# Designing a minibinder for an RNA-binding protein

The target is an RNA-binding protein from Euryarchaeota.

Target sequence: MHIRSRHHIRSNNVKKILKELEKIFGTSDIDAKFKGKRFELLKTGPYDIILVDGEPLLFMPDGEPFLTVKGALSIKPERRVVVVDAGATRFVVNGADVMRPGIVQADPDIEAGNLVIVVEELHKKALAIGRALVPGDDMMGRSGKVVKSVHYVGDALWKII

Starting binder: MSLEDRLVFILERLLRERGLIILVVKSEPVSENRYRFYIKVRSEDDSSVPLPYTFEDDVSASEEEIREVAERVEEAYERKKRELRQ

Here is the predicted structure of the unmutated complex.
């Protein structure tokens, strides 16, 4: 992963990013973690990455702001969470997509196309950020791919800076 | 529907006919018509087996090979299940 540029984000743009995250995760969680911090934008090929006090806690897949796995581990959000079978952990941290039988539980408010946080069932630790292919109330069943991997523990984003 | 997606769909259906379900899949292209799949599979009816079993392996398939792959996955899963029942 190649960094094309690194620069500070102006406060107006930070406010816009944080408002979008607040709509997803609620104001108190976002304020507790991000208010008063220094934001930098890393331009890369796949997506823009946002450093918060030097840590890659946010990114912009397809231009949409969301938590990275490091961000999700820090905030531990309750919304947009998809819980996977404990036996799936090793595959998910290697970039695997999740099929319906691998889902233990999913936030019912997830809509198809949403970014989601994939966590393991034992400790609810974030493993990956994915894109929902179906609504949250349609994620359990006997067959079908339901979450496509976007970013995971150990990938290029995880290893940046 | 991409070839990758079609192969996963076919493999998933064939394994279900054998009582197995796929929990997760990672796919990598090997050639124009062939993918390597890293899958985690278990019995659909875990209540009929004293201990839950999973199968983890990579399998390479083209459209022509997918039925034989499903048979090999089932055979490997059953072998693993017998070993764990020791």
């Amino acid at each position: 992963m190649h960094i094309r540029s690194r620069h500070h984000i102006r406060s107006n743009n930070v406010k816009k990013i944080l408002k979008e995250l607040e709509k997803i995760f609620g104001t108190s969680d976002i304020d507790a973690k991000f208010k008063g911090k220094r934001f930098e934008l890393l331009k890369t090929g796949p997506y823009d990455i946002i450093l918060v006090d030097g840590e890659p806690l946010l990114f912009m897949p397809d231009g949409e702001p969301f938590l990275t796995v490091k961000g999700a581990l820090s905030i531990k959000p309750e919304r947009r969470v998809v819980v996977v079978d404990a036996g799936a952990t090793r595959f998910v941290v290697n970039g695997a997509d999740v099929m319906r039988p691998g889902i233990v539980q999913a936030d019912p408010d997830i809509e198809a196309g949403n970014l989601v946080i994939v966590v393991e069932e034992l400790h609810k630790k974030a493993l990956a950020i994915g894109r929902a292919l179906v609504p949250g109330d349609d994620m359990m069943g006997r067959s079908g791919k339901v979450v496509k991997s976007v970013h995971y523990v150990g990938d290029a984003l995880w290893k940046i800076i | 529907m991409s070839l990758e997606d079609r192969l996963v769909f076919i493999l998933e259906r064939l394994l279900r006919e054998r009582g197995l379900i796929i929990l997760v899949v990672k796919s990598e292209p090997v050639s124009e018509n062939r993918y390597r799949f890293y899958i985690k599979v278990r019995s659909e009816d875990d209540s009929s087996v004293p201990l839950p079993y999973t199968f983890e392996d990579d399998v390479s398939a083209s459209e022509e090979e997918i039925r034989e792959v499903a048979e090999r996955v089932e055979e490997a899963y059953e072998r693993k299940k017998r070993e764990l029942r020791q």

All structures and binding changes described here are computational predictions, and none has been checked by experiment.

## Design 1

Q: What follows from leucine in place of the binder's Ile21 and alanine in place of Ser43? Ile21, on strand 1, rests against the target's Pro101, while Ser43, on strand 2, has no lasting contact. (Throughout, residues numbered 84 or higher are the target's; the others are the binder's.)

A: The pair is computed to be favorable and becomes the running best. Leu21 keeps Pro101 and also reaches Arg142, perhaps because it branches farther from the backbone. Ala43 makes no lasting contact.

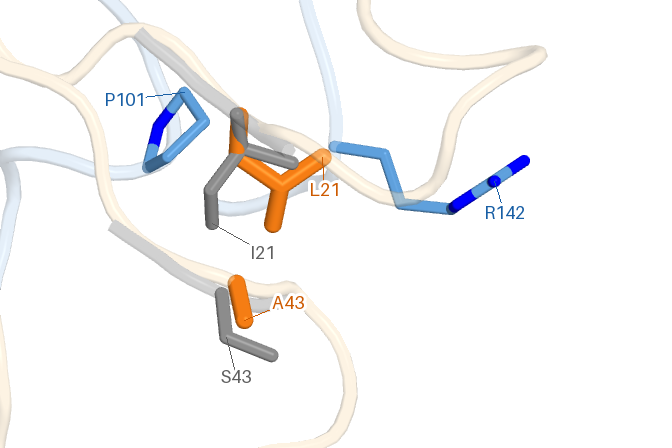
Leu21 and Ala43 replace Ile21 and Ser43, shown with target Pro101 and Arg142; old side chains are gray, new ones orange and target residues blue. Here and below, any dashes link polar atoms that lie close in one sampled model; the description keeps to bonds found in a majority of the models.

## Design 2

Q: How does the binder fare with aspartate in place of Glu12, proline in place of Tyr38 and aspartate in place of Glu64? Glu12, on helix 1, touches the target's Met99 and Ser143 and hydrogen-bonds to the Gly144 backbone. Tyr38, on strand 2, grazes Phe91; Glu64, on helix 2, has no lasting contact.

A: This set is computed to be favorable and is carried forward. The replaced positions keep the same contacts. Elsewhere, Val8 meets Met99 and Arg42 hydrogen-bonds to the Pro101 backbone, so a subtle change in fit may be responsible.

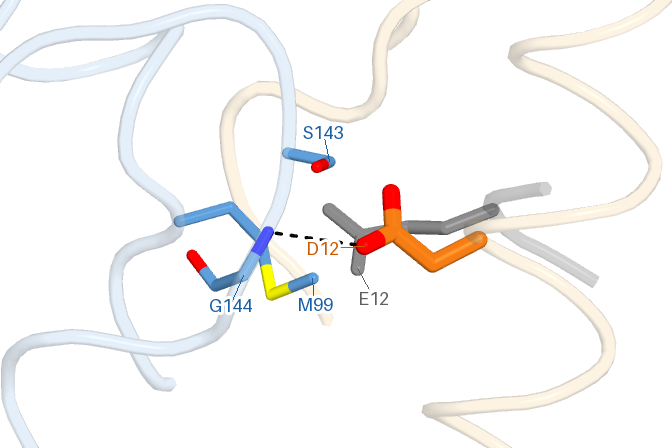
Asp12 replaces Glu12 beside target Met99, Ser143 and Gly144.

## Design 3

Q: What about leucine in place of Lys40, aspartate in place of Pro50 and lysine in place of Glu78? Lys40, on strand 2, lies against the target's Gly87 and Phe91. Neither Pro50, in a loop, nor Glu78, on helix 2, has a lasting contact.

A: Computed to be favorable, all three replacements enter the running best. Leu40 covers the same nonpolar patch, which plausibly suits an uncharged side chain. Asp50 sits near the like-charged Asp85, while Arg42 trades its Pro101 hydrogen bond for a salt bridge to Asp85. The binder's Glu56 loses its salt bridge to Arg90. No single replacement can be credited.

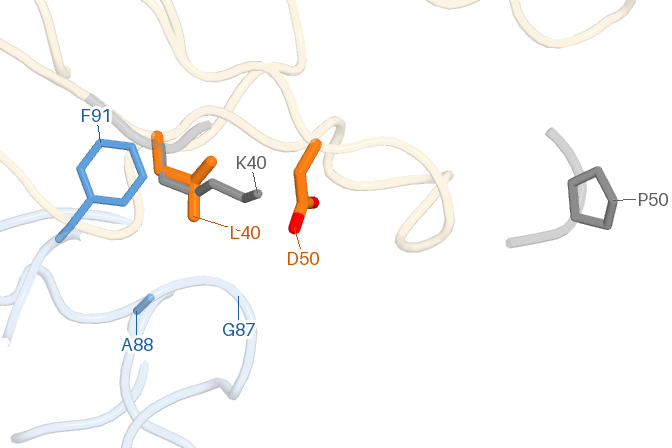
Leu40 and Asp50 replace Lys40 and Pro50, with target Gly87, Ala88 and Phe91.

## Design 4

Q: What happens with methionine in place of Leu21, alanine in place of Val24 and aspartate in place of Glu44? Leu21 touches the target's Pro101 and Arg142. Val24, on strand 1, nestles among Ala88, Phe91 and Val98, and the loop residue Glu44 forms a salt bridge with Arg142.

A: The combination is computed to be unfavorable and is dropped. Met21 keeps its partners, but Ala24 retains only Phe91 and the shorter Asp44 loses the salt bridge. These losses may add up.

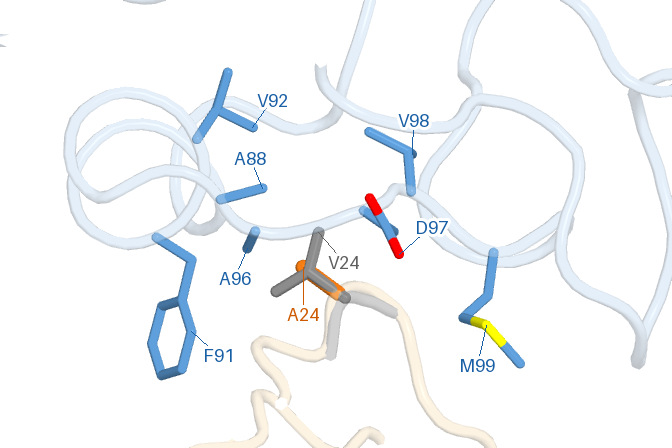
Ala24 replaces Val24, with target Ala88, Phe91 and Val98 among the residues drawn.

## Design 5

Q: Next come threonine in place of Val8, isoleucine in place of Leu21 and alanine in place of Leu23. Val8, on helix 1, brushes the target's Met99, and Leu21 touches Pro101 and Arg142. Leu23, on strand 1, contacts Asp85, Pro101 and Gly102 and pairs with Met99 through a backbone hydrogen bond. What results?

A: The change is computed to be strongly unfavorable and is discarded. Thr8 loses Met99, Ile21 loses Arg142, and Ala23 keeps only the backbone bond. Thinner nonpolar packing across these sites is a possible cause.

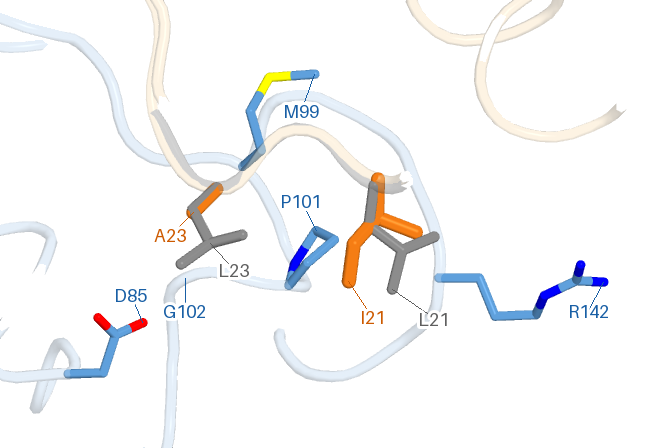
Ala23 and Ile21 replace leucines near target Asp85, Met99, Pro101, Gly102 and Arg142.

## Design 6

Q: Leu23 contacts the target's Asp85, Pro101 and Gly102; Ile39 on strand 2 and Pro52 on strand 3 skim Phe91, and Pro52 also skims Arg90. What is the effect of valine in place of Leu23, phenylalanine in place of Ile39 and glutamine in place of Pro52?

A: It is computed to be neutral, so the running best stands. Val23, like Ala23, keeps only the backbone bond, so those lost contacts alone cannot explain design 5. Gln52 sits more firmly against Phe91, which may compensate.

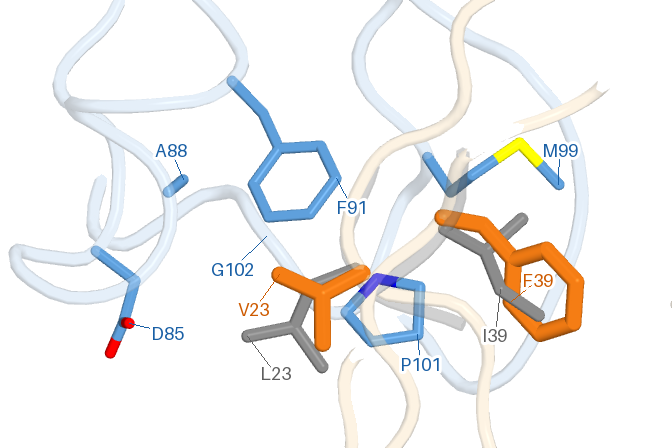
Val23 and Phe39 replace Leu23 and Ile39, with target Asp85, Phe91, Met99 and Pro101.

## Design 7

Q: What of methionine in place of Arg16, tyrosine in place of Glu44 and leucine in place of Pro52? Arg16, on helix 1, hydrogen-bonds to the target's Ser143 and lies against the like-charged Arg142, Glu44's salt-bridge partner. Pro52 skims Arg90 and Phe91.

A: These replacements are computed to be strongly unfavorable and are dropped. Met16 stays close but loses the hydrogen bond, Tyr44 has no lasting contact, and Leu52 leans on Phe91. Removing both polar partners probably suits this polar target loop poorly.

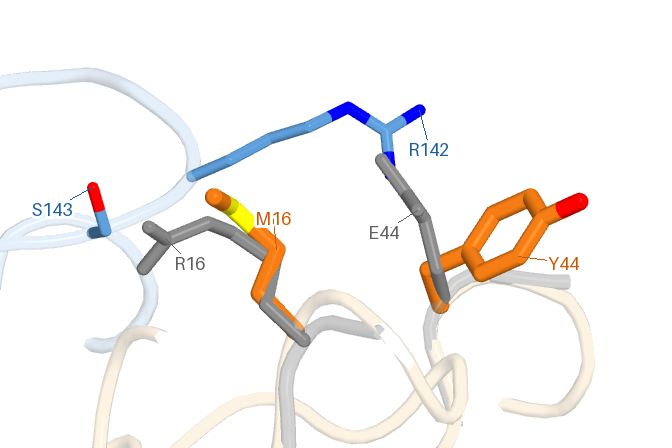
Met16 and Tyr44 replace Arg16 and Glu44, with target Arg142 and Ser143.

## Design 8

Q: What comes of restoring glutamate in place of Asp12, lysine in place of Leu40 and proline in place of Asp50? Asp12 touches the target's Met99, Ser143 and Gly144, Leu40 covers Gly87 and Phe91, and Asp50 is near Asp85.

A: The reversal is computed to be unfavorable and is not kept. Positions 12 and 40 hold their contacts, and Pro50 has none. Arg42's salt bridge to Asp85 disappears, which may contribute.

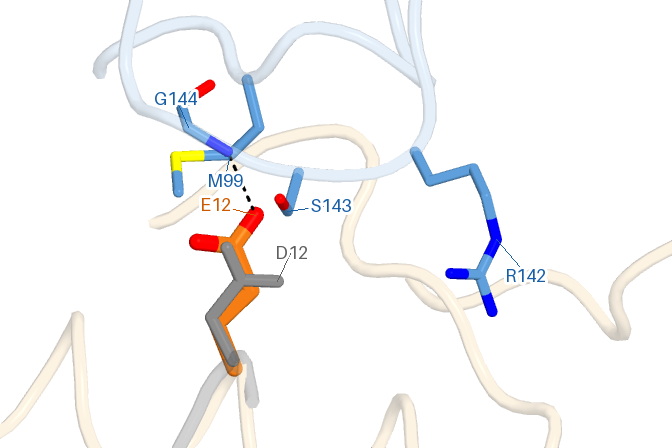
Glu12 replaces Asp12 beside target Met99, Arg142, Ser143 and Gly144.

## Design 9

Q: How about asparagine in place of Asp5, proline in place of Asp12 and asparagine in place of Asp50? Asp5, on helix 1, forms a salt bridge with the target's Lys145. Asp12 hydrogen-bonds to the Gly144 backbone, and Asp50 neighbors Asp85.

A: Together they are computed to be unfavorable, and the running best stays. Asn5 loses the salt bridge, though the binder's Glu4 takes it up. Pro12 loses the hydrogen bond and may distort the helix. Asn50 only brushes Asp85 and Gly87.

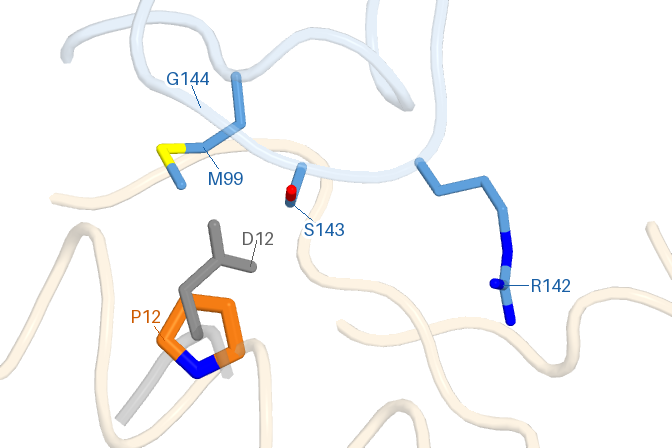
Pro12 replaces Asp12 near target Met99, Arg142, Ser143 and Gly144.

## Design 10

Q: On strand 1, Ile22 and Val25 touch the target's Met99, and Val25 pairs with the Asp97 backbone; Ile39 grazes Phe91. What follows from tyrosine in place of Ile22, tryptophan in place of Val25 and phenylalanine in place of Ile39?

A: The set is computed to be strongly unfavorable and is rejected. Tyr22 and Phe39 keep their contacts, but Trp25 and Asp12 lose Met99, and Arg16 loses its Ser143 hydrogen bond. The rings on strand 1 may crowd helix 1.

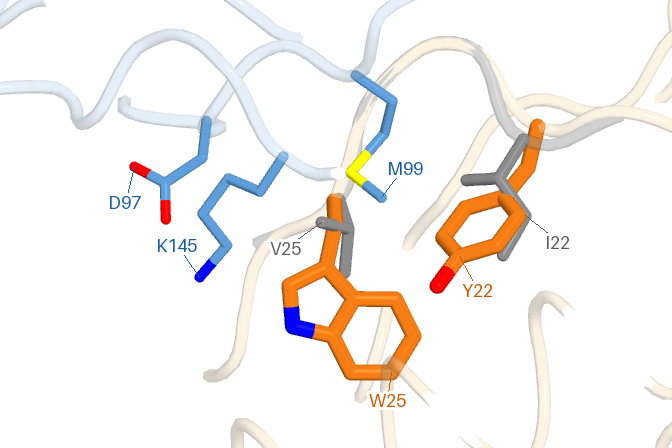
Trp25 and Tyr22 replace Val25 and Ile22 near target Asp97, Met99 and Lys145.

## Design 11

Q: What happens with lysine in place of Arg16 and isoleucine in place of Val25? Arg16 engages the target's Arg142 and Ser143, and Val25 engages Asp97 and Met99.

A: The pair is computed to be neutral and is not adopted. Both positions keep their contacts, probably because lysine still donates hydrogen bonds and isoleucine retains valine's strand-friendly branching.

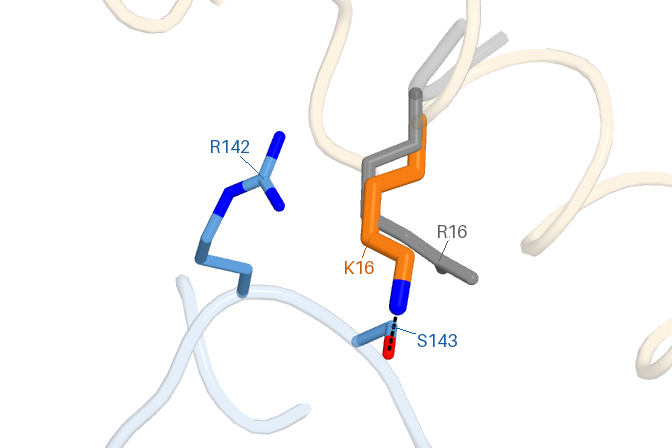
Lys16 replaces Arg16 beside target Arg142 and Ser143.

## Design 12

Q: And lysine in place of Arg16, with valine in place of Leu40 and asparagine in place of Glu44? Arg16 and Glu44 both meet the target's Arg142, Arg16 also bonds to Ser143, and Leu40 covers Gly87 and Phe91.

A: The running best stands, as this is computed to be neutral. Lys16 keeps only the Ser143 bond, Val40 only Phe91, and Asn44 touches Arg142 without a salt bridge. Less repulsion from position 16 may offset the lost attraction.

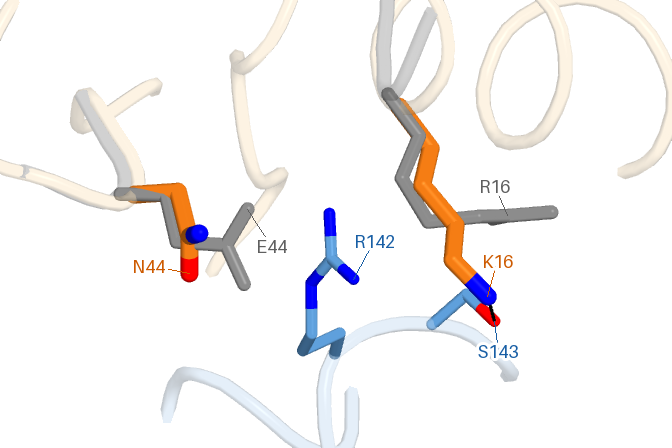
Lys16 and Asn44 replace Arg16 and Glu44 near target Arg142 and Ser143.

## Design 13

Q: What does strand 1 make of tyrosine in place of Val24, tryptophan in place of Val25 and methionine in place of Lys26? Val24 touches the target's Ala88, Phe91 and Val98, and Val25 touches Asp97 and Met99. Lys26 lies along Asn94, Gly95 and Ala96, hydrogen-bonding to the Asn94 backbone.

A: The trio is computed to be strongly unfavorable and is discarded. Tyr24 adds hydrogen bonds to the Asp85 and Gly102 backbones, and Trp25 reaches Lys145. Yet Met26, Asp12 and Arg16 all lose their hydrogen bonds to the target. The added bulk probably disturbs the wider fit.

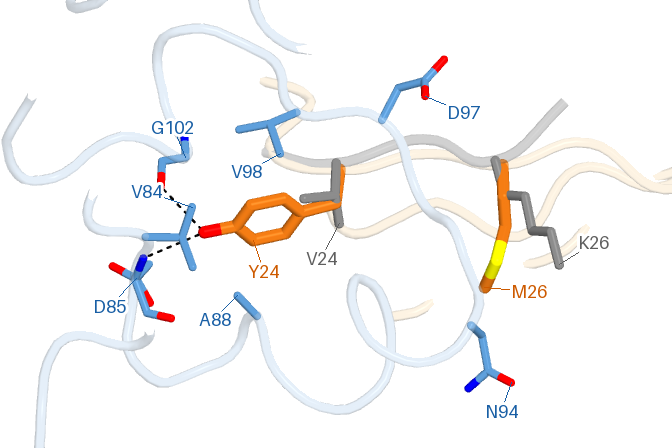
Tyr24 and Met26 replace Val24 and Lys26, with target Asp85, Ala88, Asn94, Val98 and Gly102.

## Design 14

Q: Arg16 bonds to the target's Ser143, Leu23 contacts Asp85, Pro101 and Gly102, and Arg42, on strand 2, forms a salt bridge with Asp85. What results from tryptophan in place of Arg16, phenylalanine in place of Leu23 and lysine in place of Arg42?

A: This design is computed to be strongly unfavorable and is dropped. The prediction cannot place it reliably on the target, so its contacts are unknown and crowding by the rings is only a guess.

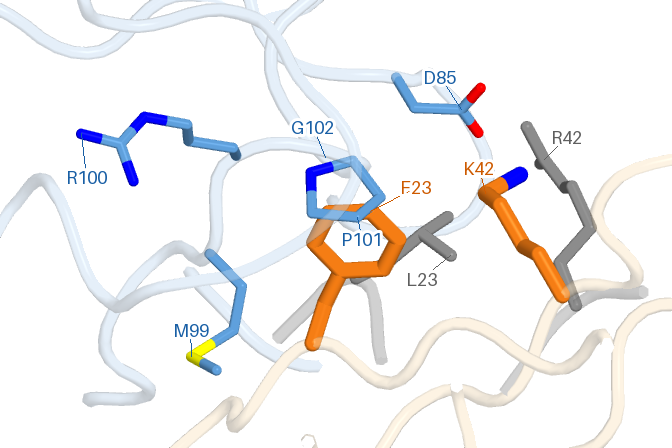
Phe23 and Lys42 replace Leu23 and Arg42, overlaid on the earlier design's pose with target Asp85, Met99, Pro101 and Gly102.

## Design 15

Q: What about isoleucine in place of Leu21, alanine in place of Val24 and histidine in place of Pro38? Leu21 touches the target's Pro101 and Arg142, Val24 touches Ala88, Phe91 and Val98, and Pro38 grazes Phe91.

A: Computed to be neutral, they leave the running best unchanged. Ile21 keeps only Pro101, Ala24 only Phe91, and His38 still grazes Phe91. Leu40 shifts from Gly87 to Ala88. Ala24 thus seems tolerable, and may not account for design 4 by itself.

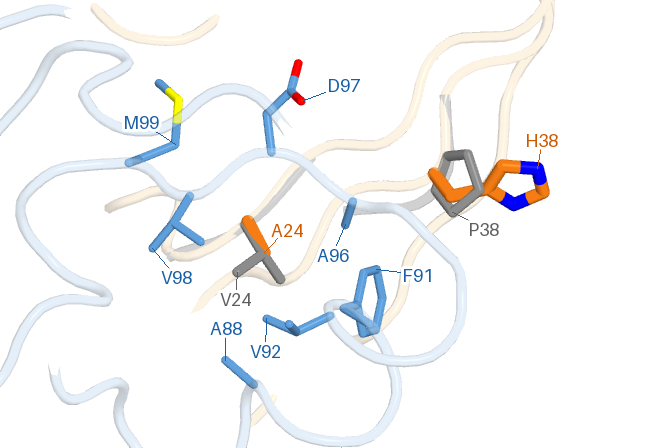
Ala24 and His38 replace Val24 and Pro38, with target Ala88, Phe91 and Val98.

## Design 16

Q: How do proline in place of Asp5, isoleucine in place of Val24 and histidine in place of Pro38 fare? Asp5 pairs with the target's Lys145, Val24 touches Ala88, Phe91 and Val98, and Pro38 grazes Phe91.

A: They are computed to be unfavorable and are not kept. Pro5 and His38 have no lasting contact, and Ile24 trades Ala88 and Val98 for Ala96. As in design 9, losing the charge at position 5 may matter.

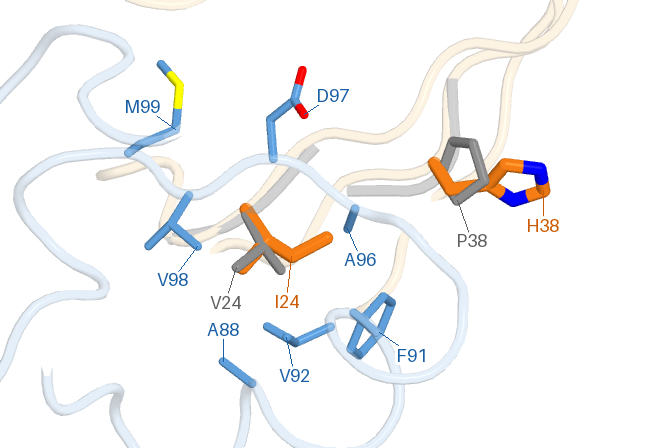
Ile24 and His38 replace Val24 and Pro38, with target Ala88, Phe91, Ala96 and Val98.

## Design 17

Q: What follows from asparagine in place of Arg16, phenylalanine in place of Pro38 and serine in place of Asp50? Arg16 meets the target's Arg142 and Ser143, Pro38 grazes Phe91, and Asp50 neighbors Asp85.

A: The change is computed to be neutral and is not adopted. Asn16 gives up Ser143 but gains a backbone-mediated hydrogen bond with Arg142, Phe38 still grazes Phe91, and Ser50 has no lasting contact. Relief of like-charge repulsion may balance the loss.

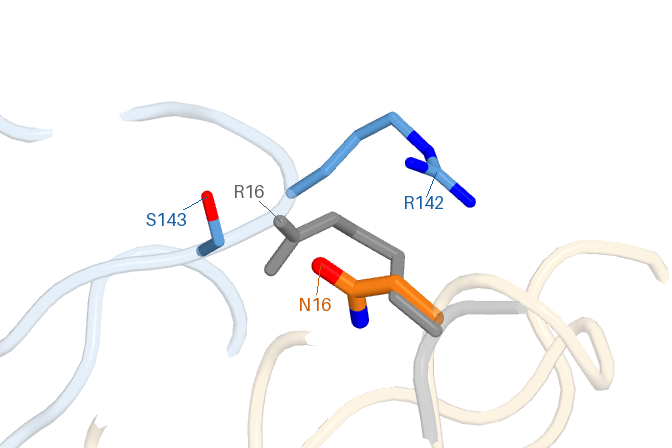
Asn16 replaces Arg16 beside target Arg142 and Ser143.

## What this target wants

The overall best is design 3, which carries the replacements of designs 1, 2 and 3. It is computed to be far more favorable than the start, with a confidently predicted interface.

Final binder: MSLEDRLVFILDRLLRERGLLILVVKSEPVSENRYRFPILVRAEDDSSVDLPYTFEDDVSASEDEIREVAERVEEAYKRKKRELRQ

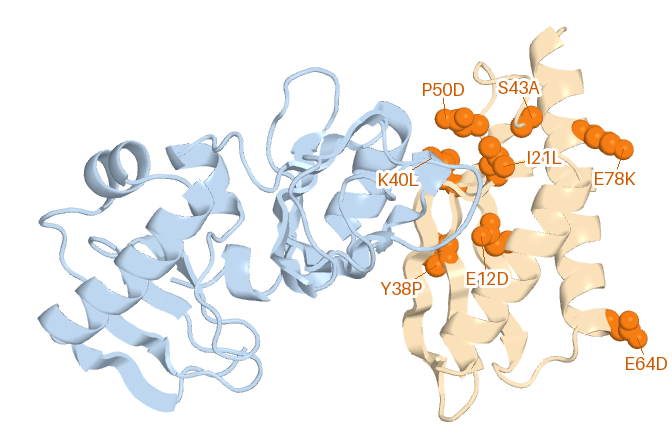
The final complex shows the target in pale blue, the binder in pale orange and side chains changed from the start as orange spheres.

Because replacements came in groups, preferences at single positions are inferences. The predictions favor a binder strand whose backbone, at positions 23 and 25, pairs with the target's Met99 and Asp97. Along it they favor moderate aliphatic side chains: Leu21 and Leu23 by Pro101, Ile22 and Val25 by Met99, and Val24, backed by Leu40, by Phe91. Valine at 23 and isoleucine at 25 appear tolerable.

Around this core they favor polar partners: Asp5 for the target's Lys145, Asp12 for Gly144, Lys26 for Asn94, Arg42 for Asp85 and Glu44 for Arg142. Position 16 appears to accept arginine, lysine or asparagine, and position 44 asparagine.

The predictions argue against aromatic rings at positions 22 to 25, proline at 5 or 12, and large hydrophobic residues at 16 or 44. They favor preserving the fit of both strand and helix over adding contacts at one spot.